A tyrosine on a helix, with a lysine beside it and acidic loop residues nearby, marks the site that an antibody Fv is designed to recognize on a DUF2922 domain-containing protein from Lactobacillales. Every structure here is computed, and every binding outcome is inferred from those models rather than measured.

Target sequence: MLKIKYENGGGTESIEYKSAADFLANQRLEVPDLEDYYKIVDVTLDGKPVELKDKTIIGLYKKFDNEDD

Starting design: VH: EVQLVESGGGLVKPGGSLKLSCTASGFSLDRKDMSWVRQTPEKRLEWVAFIGGPDDETYYPDTVKGRFTISRDNAENTLYLQMSSLKSEDTAIYYCARIRLYSFSYWGLGTTLTVSS VL: DIQMTQSPSSLSASLGGRVTITCKASQDIDDILAWYQHKPGKGPRLLIHYASTLQPGIPSRFSGSGSGRDYSFSISNLEPEDVATYYCLQMYELPSFGAGTKLELK

The predicted pose of the binder on its target:
Amino acid sequence: MLKIKYENGGGTESIEYKSAADFLANQRLEVPDLEDYYKIVDVTLDGKPVELKDKTIIGLYKKFDNEDD
Amino acid sequence: EVQLVESGGGLVKPGGSLKLSCTASGFSLDRKDMSWVRQTPEKRLEWVAFIGGPDDETYYPDTVKGRFTISRDNAENTLYLQMSSLKSEDTAIYYCARIRLYSFSYWGLGTTLTVSS
Amino acid sequence: DIQMTQSPSSLSASLGGRVTITCKASQDIDDILAWYQHKPGKGPRLLIHYASTLQPGIPSRFSGSGSGRDYSFSISNLEPEDVATYYCLQMYELPSFGAGTKLELK
Repeated sequence: MLKIKYENGGGTESIEYKSAADFLANQRLEVPDLEDYYKIVDVTLDGKPVELKDKTIIGLYKKFDNEDD
Repeated sequence: EVQLVESGGGLVKPGGSLKLSCTASGFSLDRKDMSWVRQTPEKRLEWVAFIGGPDDETYYPDTVKGRFTISRDNAENTLYLQMSSLKSEDTAIYYCARIRLYSFSYWGLGTTLTVSS
Repeated sequence: DIQMTQSPSSLSASLGGRVTITCKASQDIDDILAWYQHKPGKGPRLLIHYASTLQPGIPSRFSGSGSGRDYSFSISNLEPEDVATYYCLQMYELPSFGAGTKLELK
């Protein structure tokens, strides 16, 4: 369970995905749930914090996409 | 379905001006990262303008800086490229593109600018 | 400014064959490299982003690999629809494209 808390320019919102793979697949859609530039307030995968150098959705995408290689 | 449709291309004399439009459908342009990219007669692809981020920051390569201006009208869901002081080397097919995942992820069909005497 | 050196400038290959196109960056670009297909009268089509990640709907006979400064793009089981010009793009900093590779079938 991937849980993301993010800012979209005015407020804080939350979204969940069953897995990192589901998040990656969503971001590859024509119209994804999340914009690349949204700032991440907090993110956990299966209850564990996810460390990010770049605390944005694109930073999270890059981390998970890189790990699948 | 996402679509980008460019218009406004034509024939312009050197030193002239022209404004290109790109109408988006299937998503809102508001605060989205967008770009203009051109293909020269030599078949090279060149980035020429960027708008994005929370404050609609704009960026240009040195080849067009000061002559080209990217902007958008969110009410019309339309992106613009205002071009002035046109040169023969500006002759190209101009594409509007959406930027996602470190890529120009969606492109229009292009509109052709010819700068010739 | 990052220069992308794309090779070869043109290719001729047989149906069912395999081709490989390379791009070399003037500096490390951290896998922030995309591959495009461009056919006359159409907008460029994104095939691969982040060096190796295939876009939805792109056939698996297209592939990308590489890291650092050296990147490769391959098409296997060549089909007539693959006749096009192919470009790499870096977006590690301000965007720049390779010069393109024109693919023709024998």

Binder residues carry the prefix VH or VL, and residues without one belong to the target. Numbering runs sequentially along each chain. Each variant is made from the baseline, the best design so far, and compared with it.

## Variant 1: CDR-L2

Carrying VL S52R, the binder is predicted to bind about as well as the starting design. The serine only grazes the target's D69, whereas the longer, positive arginine forms a salt bridge with it. An ion pair at the rim may barely repay the cost of displacing water, and the mutation is not kept.

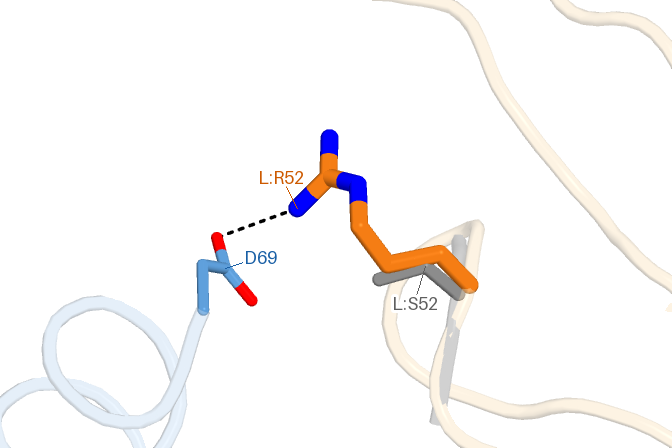
VL S52R beside target D69, with the old side chain in gray, the new one in orange and the target in blue. Throughout, dashed lines are the polar contacts of just the one model drawn; a bond that most other predictions lack is treated as absent in the text.

## Variant 2: CDR-H1 and CDR-H3

With VH G26S, VH R31Q, VH R98K and VH L101Y, predicted binding moves downward. VH S26 stays at the fringe of V31, and VH Q31 gains a hydrogen bond to Y37. VH K98 bonds to the E30 backbone, leaving the E35 salt bridge to VH K32.

VH Y101 still rests on Y61 and bonds to the Q27 backbone, but loses the leucine's packing against R28 and its main-chain hydrogen bond to D36. That loss is a plausible cause, though it is not isolated.

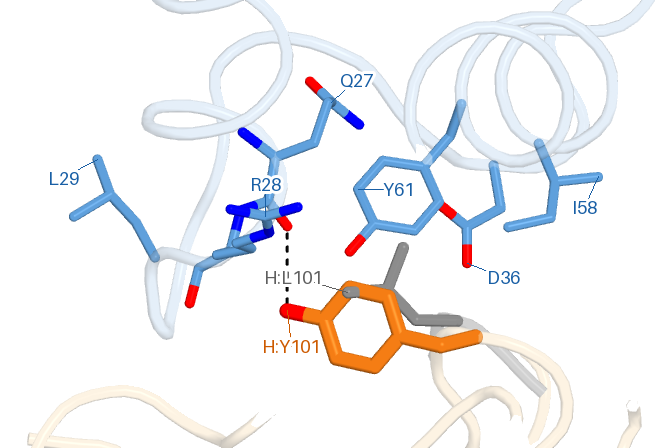
VH L101Y among target Q27, R28, D36, I58 and Y61.

## Variant 3: Loops of both chains

VH R31S, VH Y106D, VL D30G and VL P56A together greatly worsen the modelled affinity. In the baseline, VH R31 brushes N8, G9 and Y37, VH Y106 lies against E30, VL D30 pairs with K62, and VL P56 rests on R28. The variant cannot be placed reliably on the target, so its contacts are unknown. Lost packing, a lost ion pair and an acid near E30 could all contribute.

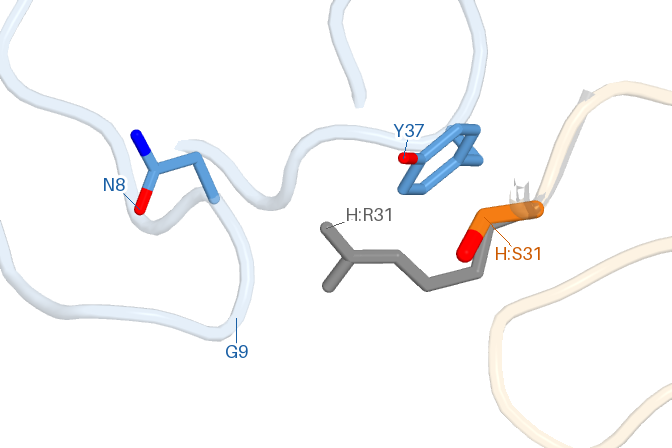
VH R31S with target N8, G9 and Y37.

## Variant 4: VH 26 and 100

On this prediction, VH G26D with VH R100G would make binding far weaker. VH G26 hardly meets V31, but VH R100 bonds to the Q27 backbone, lies along P32 and pairs with D36. No dependable complex emerges for the variant. Glycine removes that side chain and may loosen CDR-H3, making it the likelier culprit.

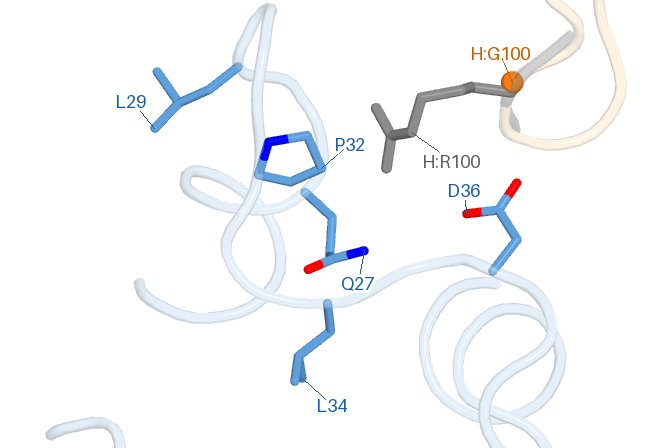
VH R100G, overlaid on the earlier design's pose, with target Q27, L29, P32, L34 and D36.

## Variant 5: VH 102

The VH Y102W mutant shows enhanced binding in the model. The tyrosine in CDR-H3 packs against I58, while tryptophan extends to Y61 and K62 as well. Its broader ring probably covers more nonpolar helix surface, including the hydrocarbon stem of the lysine. This variant becomes the baseline.

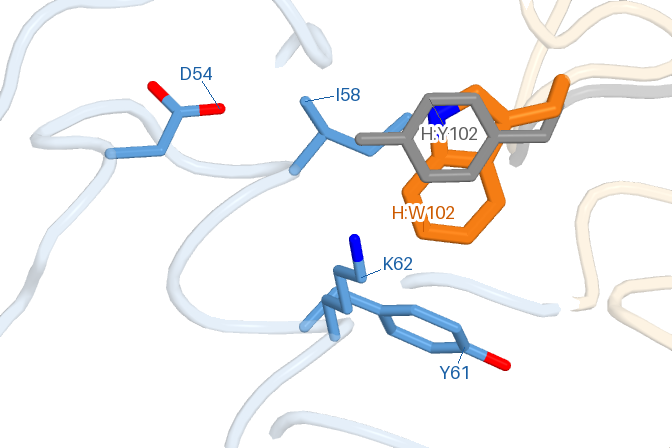
VH Y102W with target D54, I58, Y61 and K62.

## Variant 6: VH 101 and VL 56

Carrying VH L101R and VL P56S, the binder is expected to bind far worse than the baseline. Both original residues lie against R28, and the leucine also meets Y61 and D36. The new arrangement is too uncertain to read. Arginine would bring positive charge toward R28 where a nonpolar group sat, although the serine may share the blame.

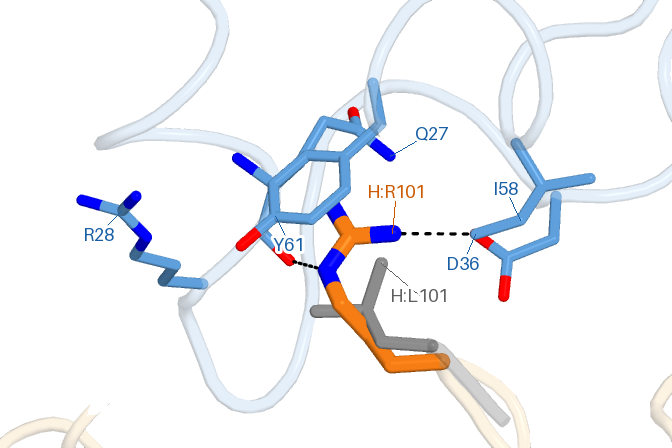
VH L101R with target Q27, R28, D36, I58 and Y61.

## Variant 7: VH 31 and 54

For VH R31G with VH P54K, the direction of predicted binding is upward. VH G31 gives up the bond that arginine makes to the N8 backbone in the current baseline, but keeps its main-chain hydrogen bond to Y37. VH K54 lies against Y37 as the proline did.

Next door, the backbone of VH G53 gains a hydrogen bond to Y37, while VH R100 loses one to the L29 backbone. Adding glycine and removing proline may let the two loops settle around the tyrosine. Both mutations are carried forward.

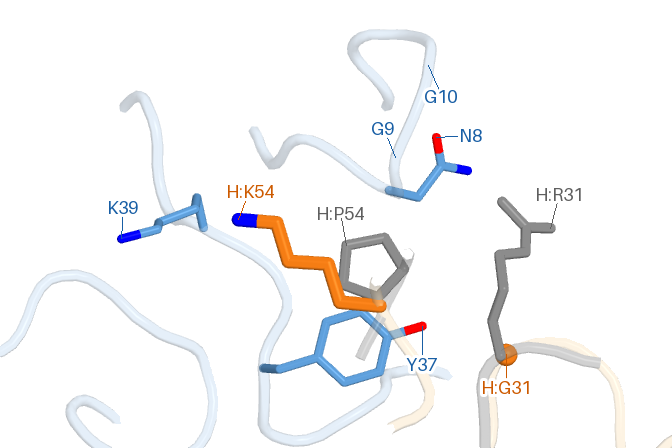
VH R31G and VH P54K with target N8, G9, G10, Y37 and K39.

## Variant 8: Across the VH loops

VH G26S, VH G53E, VH R100H and VH Y106D leave the computed affinity much worse. VH S26 remains marginal. VH E53 touches Y37 but lacks the glycine's backbone bond, and VH K54 loses its packing there. VH H100 keeps the Q27 bond, leaves P32 and holds D36 by a hydrogen bond in place of a salt bridge.

VH D106 sets a negative charge close to E30, which the tyrosine only brushed. Repulsion there and a disturbed fit around Y37 are both reasonable suspects.

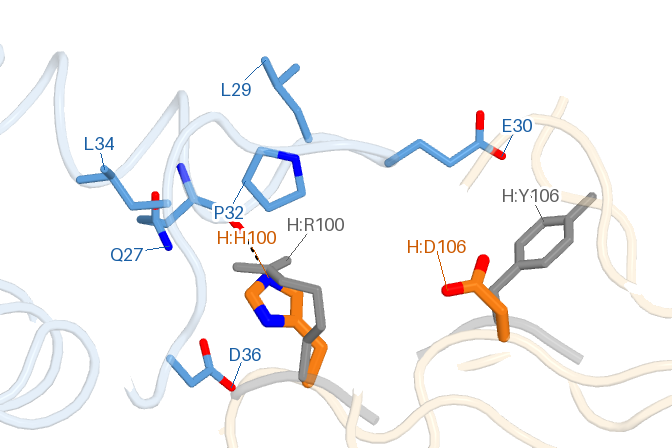
VH R100H and VH Y106D with target Q27, L29, E30, P32 and D36.

## Variant 9: CDR-L1

By this prediction, VL I32D would weaken binding. The isoleucine has no persistent target contact, and the aspartate gains a salt bridge to K62. Meanwhile VH W102 loses its packing against Y61, though VH L101 picks up I58. The ion pair may be worth less than the aromatic contact and the cost of partly burying a charge.

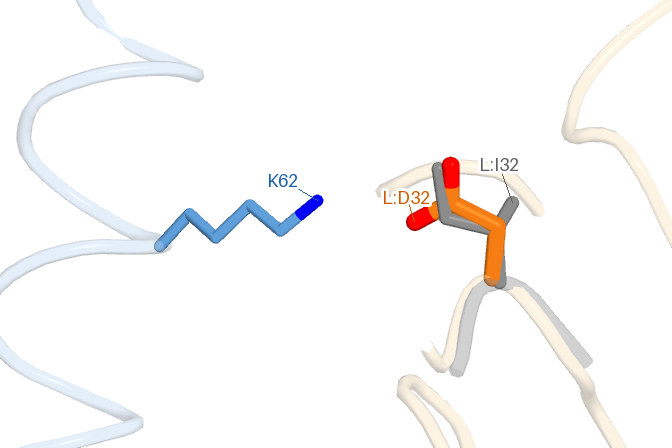
VL I32D beside target K62.

## Variant 10: CDR-L1 and CDR-L3

The mutant combining VL I32D and VL E93D has diminished predicted binding. Neither acid at VL 93 engages the target steadily. VL D32 again pairs with K62, and VH W102 again leaves Y61, supporting the view that this is a poor exchange.

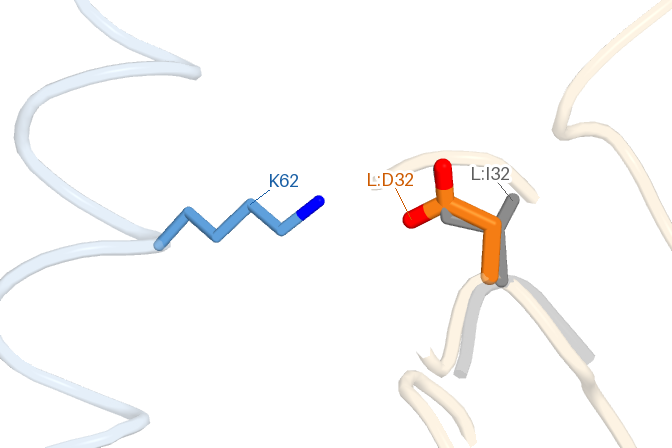
VL I32D in the double mutant, with target K62.

## Variant 11: VH 98 and VL 53

Carrying VH R98N and VL T53N, the binder is modelled as binding much like the baseline. VL N53 preserves the threonine's hydrogen bond to D65. VH N98 lets go of E35, and VH R100 loses its ion pair with D36. VH K32 now forms a salt bridge with E35, which may compensate. Neither mutation is kept.

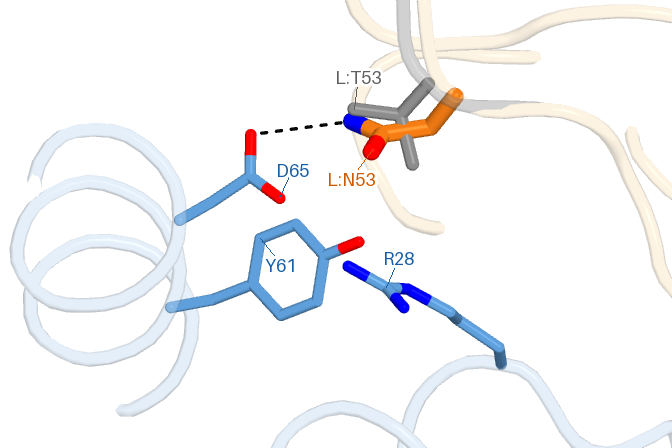
VL T53N with target R28, Y61 and D65.

## Variant 12: CDR-H3 and the VL loops

VH R100Q, VH W102S, VL Y50M and VL L94E together send predicted binding upward. VH Q100 exchanges the arginine's contacts with Q27, P32 and D36 for a hydrogen bond to the L29 backbone. VH S102 gives up the tryptophan's helix packing and only skims D36 and I58. VL M50 retains K62 but leaves D65 and N66, and VL 94 makes no lasting contact before or after.

Elsewhere, the VH V2 backbone bonds to E30, VH K32 pairs with E35, and VH L101 reaches Q27. Smaller side chains may let their neighbors seat better, but the contacts do not fully explain the gain. All four mutations enter the baseline.

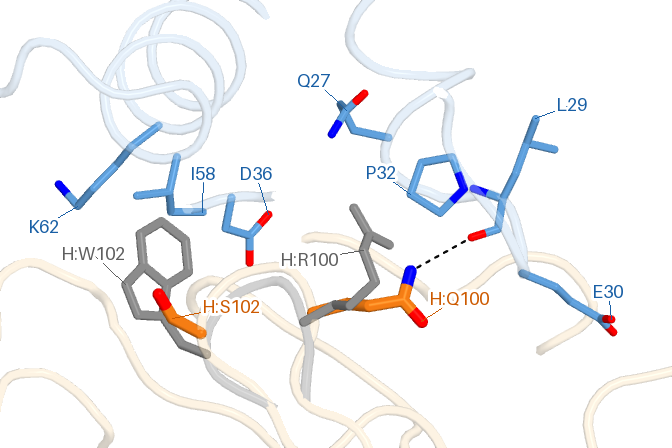
VH R100Q and VH W102S with target Q27, L29, P32, D36, I58 and K62.

## Variant 13: The ends of CDR-H3

With VH R98K and VH Y106L, the computed affinity is maintained. Lysine keeps the bond to the E30 backbone but drops the E35 salt bridge. Leucine scarcely reaches E30, where the tyrosine packed, and VH V2 loses its bond there. New contacts, of VH F27 with V31 and of VH Q100 with Q27 and P32, may balance these losses. The baseline stands.

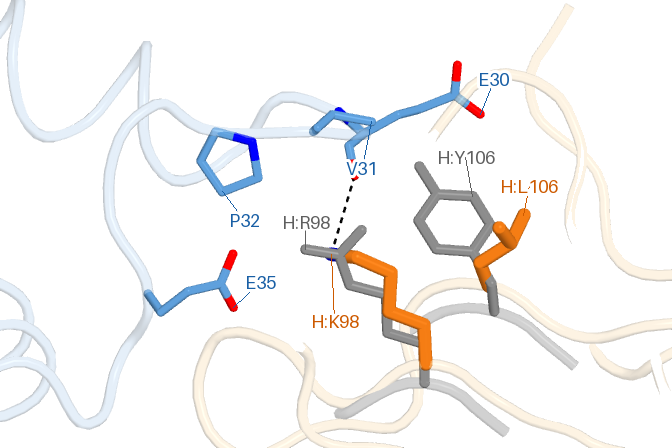
VH R98K and VH Y106L with target E30, V31, P32 and E35.

## Variant 14: CDR-H3 with VL 49 and 50

As predicted here, VH I99Y, VH L101W, VL H49M and VL M50Q would make binding much weaker. VH I99 has no stable target contact, but VH L101 nestles among Q27, R28, I58 and Y61. The framework residue VL H49 touches R28 and hydrogen bonds to Y61, and VL M50 leans on K62. The variant has no trustworthy placement, so crowding by tryptophan and loss of the histidine's bond remain conjectures.

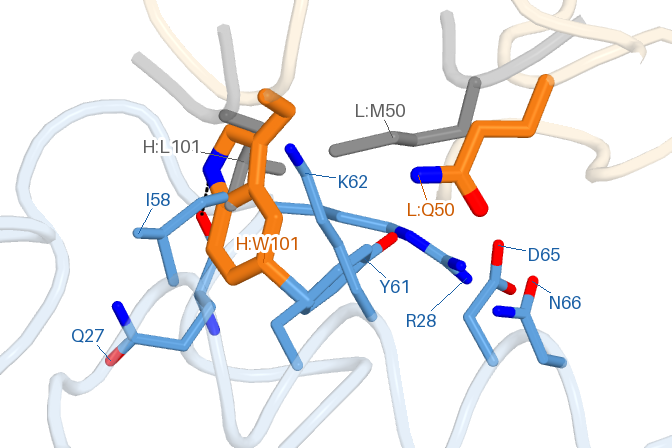
VH L101W and VL M50Q with target Q27, R28, I58, Y61, K62, D65 and N66.

## Variant 15: VH 54 and 100

The mutant with VH K54P and VH Q100R, both returns to starting residues, shows diminished binding in the model. Proline still lies against Y37, but the VH G53 backbone bond disappears, mirroring variant 7. Arginine keeps the L29 bond and adds Q27 and P32, without recovering the D36 salt bridge. VH K32 also loses its pairing with E35, and VL H49 its contact with R28. These indirect losses may outweigh the arginine's gains, and neither mutation is kept.

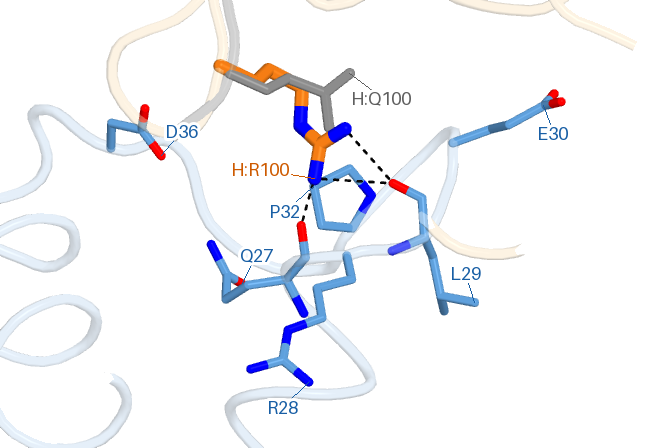
VH Q100R with target Q27, R28, L29, E30, P32 and D36.

## The resulting design

Variant 12 is the best design, with far better predicted binding than the start. It carries VH R31G, VH P54K, VH R100Q, VH Y102S, VL Y50M and VL L94E.

Final design: VH: EVQLVESGGGLVKPGGSLKLSCTASGFSLDGKDMSWVRQTPEKRLEWVAFIGGKDDETYYPDTVKGRFTISRDNAENTLYLQMSSLKSEDTAIYYCARIQLSSFSYWGLGTTLTVSS VL: DIQMTQSPSSLSASLGGRVTITCKASQDIDDILAWYQHKPGKGPRLLIHMASTLQPGIPSRFSGSGSGRDYSFSISNLEPEDVATYYCLQMYEEPSFGAGTKLELK

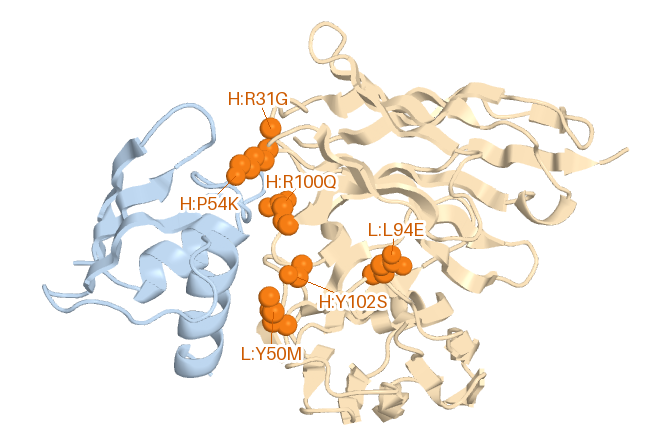
The final complex, with the target in pale blue, the binder in pale orange and side chains that differ from the start as orange spheres.

## What the target asks of a binder

The predictions favor leucine at VH 101, fitted among Q27, R28, I58 and Y61, with VL H49 bonding to Y61 and VL P56 against R28. Every variant replacing one of these fares worse, though always alongside other mutations. Around Y37, they favor backbone hydrogen bonds from glycines at VH 31 and VH 53, with lysine rather than proline at VH 54.

In the favored design, E35 meets positive side chains at VH 32 and VH 98, K62 meets an acid at VL 30 and nonpolar groups at VL 32 and VL 50, and D65 meets a small polar residue at VL 53. Other preferences depend on context: tryptophan improves on tyrosine at VH 102, yet the best combination has serine there and glutamine at VH 100.

The models argue directly against aspartate at VL 32. From combined mutations, they also disfavor an acid at VH 106 beside E30, glycine at VH 100, and aromatic or positive residues at VH 101. They give little reason to add a salt bridge for its own sake, especially at the expense of packing against Y61.